The target is a phosphohistidine phosphatase from Weeksellaceae.

Target sequence: MKTIYLIRHAEAEHPENIEDFDRPLSENGHQEARKMAKHLVDSGCNIEGFFTSPAKRAATTCRYFAETFGNREVTKVVDLYEPLLTDIISTIANLKITCNSIAIFSHNNGITEFGKSIDESTPDFPTCGVGIYEINTNAWRNFQEAEGKLVNFFKPKDI

Starting minibinder sequence: MSRFNENSPGGFLPYRNENGELTMSVRELRNLFGPDPVVGAKLRAILRRFGAADADEIVFTEELREALDALERELIERRRARRAR

All structures and outcomes here are computed predictions, not laboratory measurements.

## Design 1

The E28D, R73E, R83D variant was predicted to bind far more weakly than the starting design, and could not be placed reliably on the target. Binder R83, in helix 3, had hydrogen-bonded to the backbone of target E82. Binder E28 had only grazed target V74, and binder R73 had no lasting contact. Extra negative charge may have suited this acidic patch poorly, but no edit could be blamed individually. All were dropped.

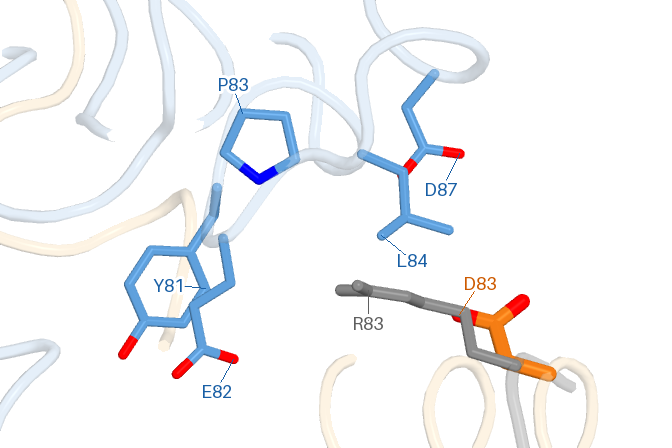
R83D, overlaid on the earlier pose near target E82 and D87, with the old side chain gray, the new one orange and target residues blue. Only one of the repeated predictions is pictured each time, with dashes for its possible hydrogen bonds; the text goes by what most predictions agree on, which may be fewer bonds.

## Design 2

When L32Y was put into the binder, predicted affinity rose, making this the best design so far. Like the leucine, the tyrosine in helix 1 lay against target K76, and binder F12 now joined it. An aromatic ring may cover the lysine's long hydrocarbon stem better. The gain came despite lost salt bridges from binder E6 and R27 to target R34 and E73, respectively.

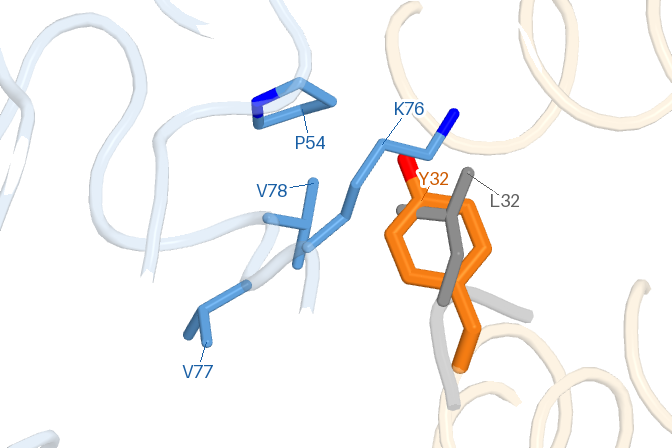
L32Y beside target P54, K76 and V78.

## Design 3

E6P was expected to leave the complex about as stable as before. The glutamate, in the binder's N-terminal loop, no longer had a steady partner, whereas proline rested against target Y64. Binder R83 also reached target L84 and D87. These additions brought no clear benefit, and the edit was not kept.

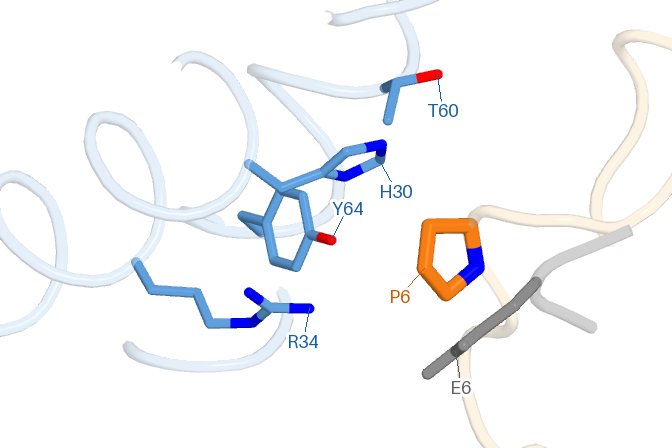
E6P near target H30, R34 and Y64.

## Design 4

With R79H introduced, modelled binding was essentially unchanged. The arginine in helix 3 had formed salt bridges with target D79 and D87. Histidine gave these up but still packed on target V78 and hydrogen-bonded to the Y81 backbone. Binder R83 took over the bridge to D87, perhaps compensating. The edit was set aside.

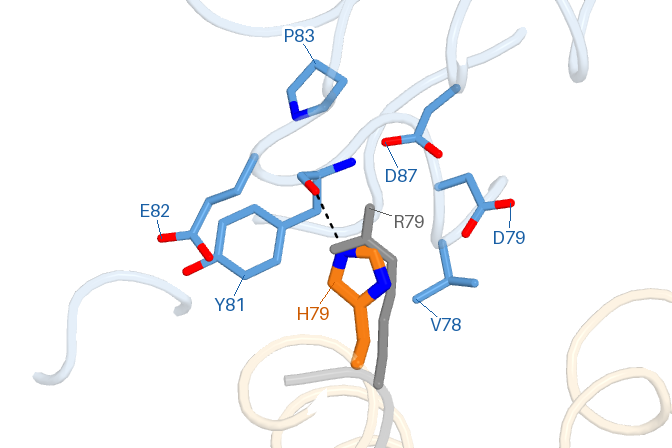
R79H among target V78, D79, Y81 and D87.

## Design 5

The M1F, F12E variant was computed to bind much less strongly than the best design so far. Binder position 1 barely met the target with either residue. Binder F12 had packed on target K76, but glutamate made no steady contact, despite its complementary charge. The binder shifted, and its F4 left target R63 and E67. Lost nonpolar packing was a plausible cause, though the edits were not separated. Both were discarded.

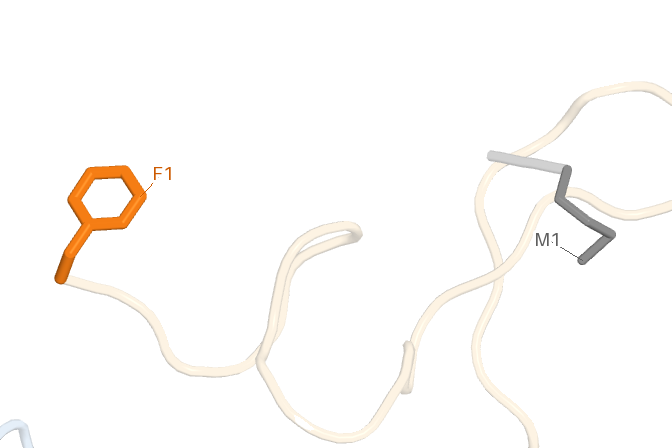
M1F, with the old binder overlaid on the new pose and no target residue near enough to draw.

## Design 6

The Y32E variant was a far weaker binder in the prediction, with no dependable pose, and was rejected. It removed the ring lying against target K76. Since leucine had served here and tyrosine had done better, this lysine seemed to favor a broad packing surface over an opposite charge.

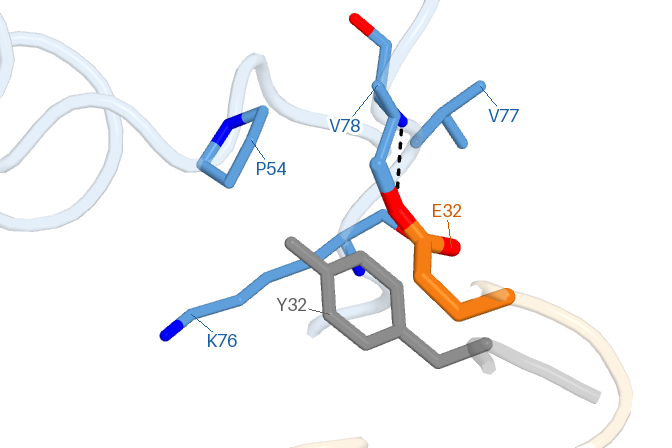
Y32E beside target P54, K76 and V78.

## Design 7

When F4A and R79Q were put in, predicted affinity fell. Binder F4 had packed on target R63 and E67, which the short alanine did not. Glutamine at binder position 79 lost the salt bridges but kept V78 packing and the Y81 backbone bond on the target, and the pose moved. Because histidine had done much the same without penalty, the missing ring was the likelier, though unproven, cause. Neither edit was retained.

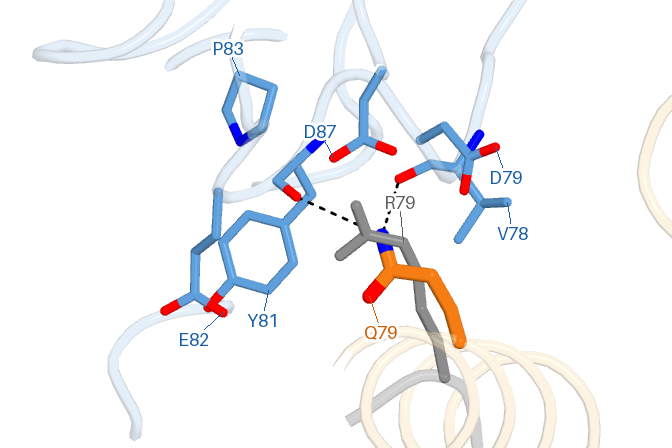
R79Q among target V78, D79, Y81 and D87.

## Design 8

Together, E6P, G10S and R79H were expected to strengthen the complex, giving a new best design so far. Binder P6 packed on target H30 and Y64, while binder H79 held target V78 and Y81 and left D87 to binder R83. In the loop, G10 had skimmed the target and S10 made no steady contact. E6P and R79H had each been neutral alone, so the gain could have come from G10S or from the combination.

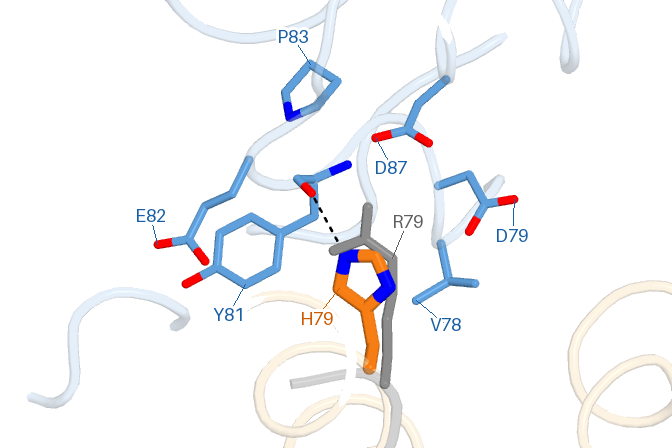
R79H with target V78, D79, Y81 and D87.

## Design 9

When F12L was introduced, modelled binding weakened sharply, and the edit was dropped. The leucine packed on target K76, which the phenylalanine by now only brushed. However, neighboring binder G11 lost its backbone hydrogen bond to K76. The loop's backbone fit may have mattered more than the added side-chain contact.

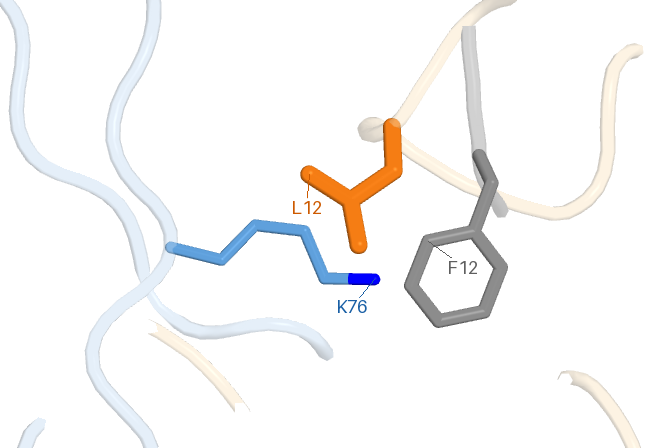
F12L next to target K76.

## Design 10

The E28L, Y32R, I76Q variant was predicted to bind far less strongly, and no reliable pose emerged. Binder E28 had sat near the like-charged target E73, so leucine might have relieved repulsion. But binder Y32 had packed on target P54 and K76, and binder I76 on target F21 and Y81. Placing arginine beside a lysine and a polar amide against aromatic rings could each have been costly. None was kept.

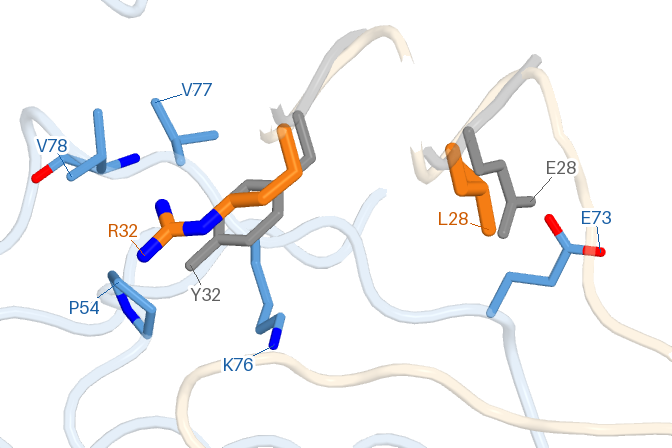
Y32R and E28L, overlaid on the earlier pose near target P54, E73 and K76.

## Design 11

The F12L, L64A variant was a stronger predicted binder and became the best design so far. Binder L12 only grazed target R63 and K76, and position 64, in helix 3, had no steady target contact before or after. Binder R83 gained a hydrogen bond to the target Y81 backbone. Since F12L alone had fared badly on the same parent, L64A made the difference in this pairing, though the contacts did not explain how.

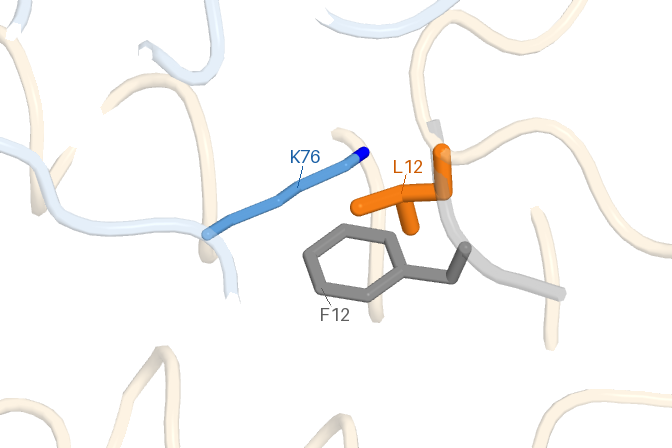
F12L beside target K76.

## Design 12

When E28D was put in alone, computed affinity fell steeply. Binder E28, in helix 1, had by now formed a salt bridge with target R63, packed on E73 and V74, and hydrogen-bonded to the V74 backbone. Aspartate lost these contacts and sat near the negative target E73. Being one carbon shorter, it apparently lacked the reach, so glutamate stayed.

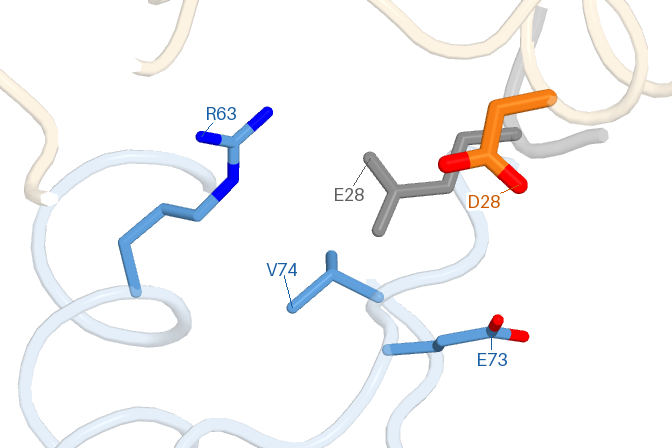
E28D near target R63, E73 and V74.

## Design 13

S8Y with L12M was expected to strengthen the complex, and this became the best design so far. Binder Y8 kept serine's backbone hydrogen bond to target K56. Binder M12 made backbone hydrogen bonds to target R63 and K76, which leucine had only brushed, and binder L13 and Y15 gained contacts with R63. The pair seemed to seat the loop better, though neither edit could be credited alone.

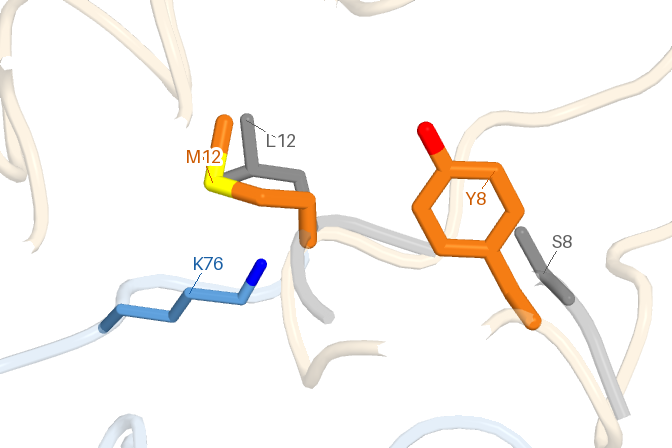
L12M and S8Y, with target K76.

## Design 14

With P6E and P9D introduced, predicted binding was greatly weakened. Binder position 6 lost its packing on target Y64, while binder D9 formed a salt bridge with target K56, which proline had barely reached. The pose shifted, breaking the backbone bonds from binder Y8 to target K56 and from binder M12 to target R63. Exchanging E6 for proline had earlier been neutral, so P9D or the loss of both rigid prolines may have unsettled the loop. Both prolines were retained.

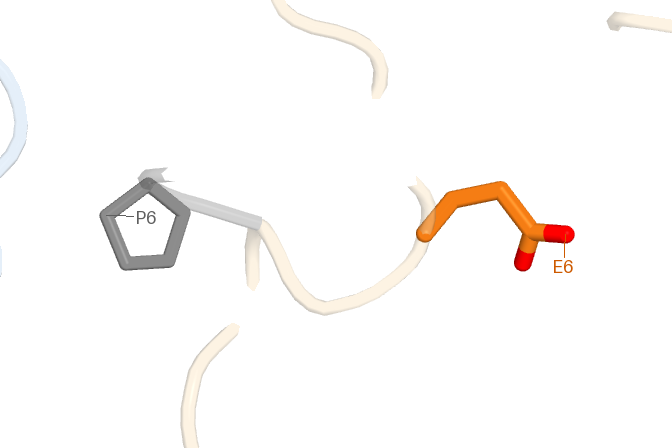
P6E, with the old binder overlaid on the new pose and no target residue within drawing range.

## Design 15

The G11W, L13E, R83S variant was modelled as binding much less strongly, and was discarded. Binder W11 packed on target K76 in place of glycine's backbone bond. Binder L13 had lain against target A59, T60 and R63, whereas glutamate found no steady partner. Binder S83 lost arginine's salt bridge to target D87 and its bonds to the D79, Y81 and E82 backbone. Any of these losses could have contributed.

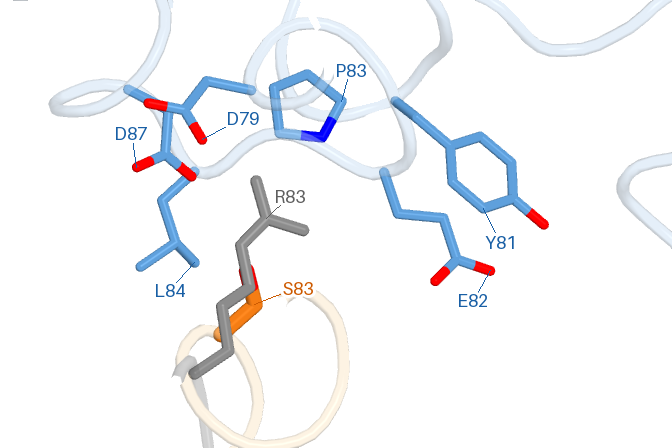
R83S near target D79, Y81, E82 and D87.

## What the predictions favor

Design 13 was the best overall, with a confidently modelled interface and far stronger predicted binding than the start. It carried E6P, S8Y, G10S, F12M, L32Y, L64A and R79H.

Final sequence: MSRFNPNYPSGMLPYRNENGELTMSVRELRNYFGPDPVVGAKLRAILRRFGAADADEIVFTEEAREALDALERELIERHRARRAR

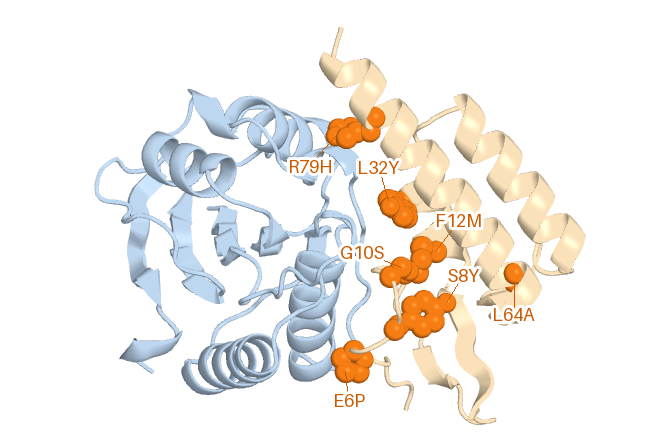
The final complex, with the target pale blue, the binder pale orange and side chains that differ from the start as orange spheres.

In the binder's N-terminal loop, the predictions favor nonpolar side chains against the target helix spanning A59 to E67: aromatic F4, P6 and L13. They also favor a loop that offers its backbone to target K56, R63 and K76, as it did with Y8, G11 and M12. Much of this evidence came from combined edits.

In helix 1, the clearest preferences are tyrosine at position 32, covering target P54 and K76, and a glutamate at 28 long enough to reach target R63. In helix 3, the favored design keeps nonpolar L75 and I76 against target V78 and F21, arginine or histidine at 79, and a long, positive R83 for target D87 and the nearby backbone.

The predictions argue against shortening E28, stripping side chains that pack, and disturbing the loop's backbone bonds. They also discourage adding acids merely because target lysines and arginines are close: every design that placed a new one at binder position 9, 12, 13 or 32 was predicted to bind far more weakly.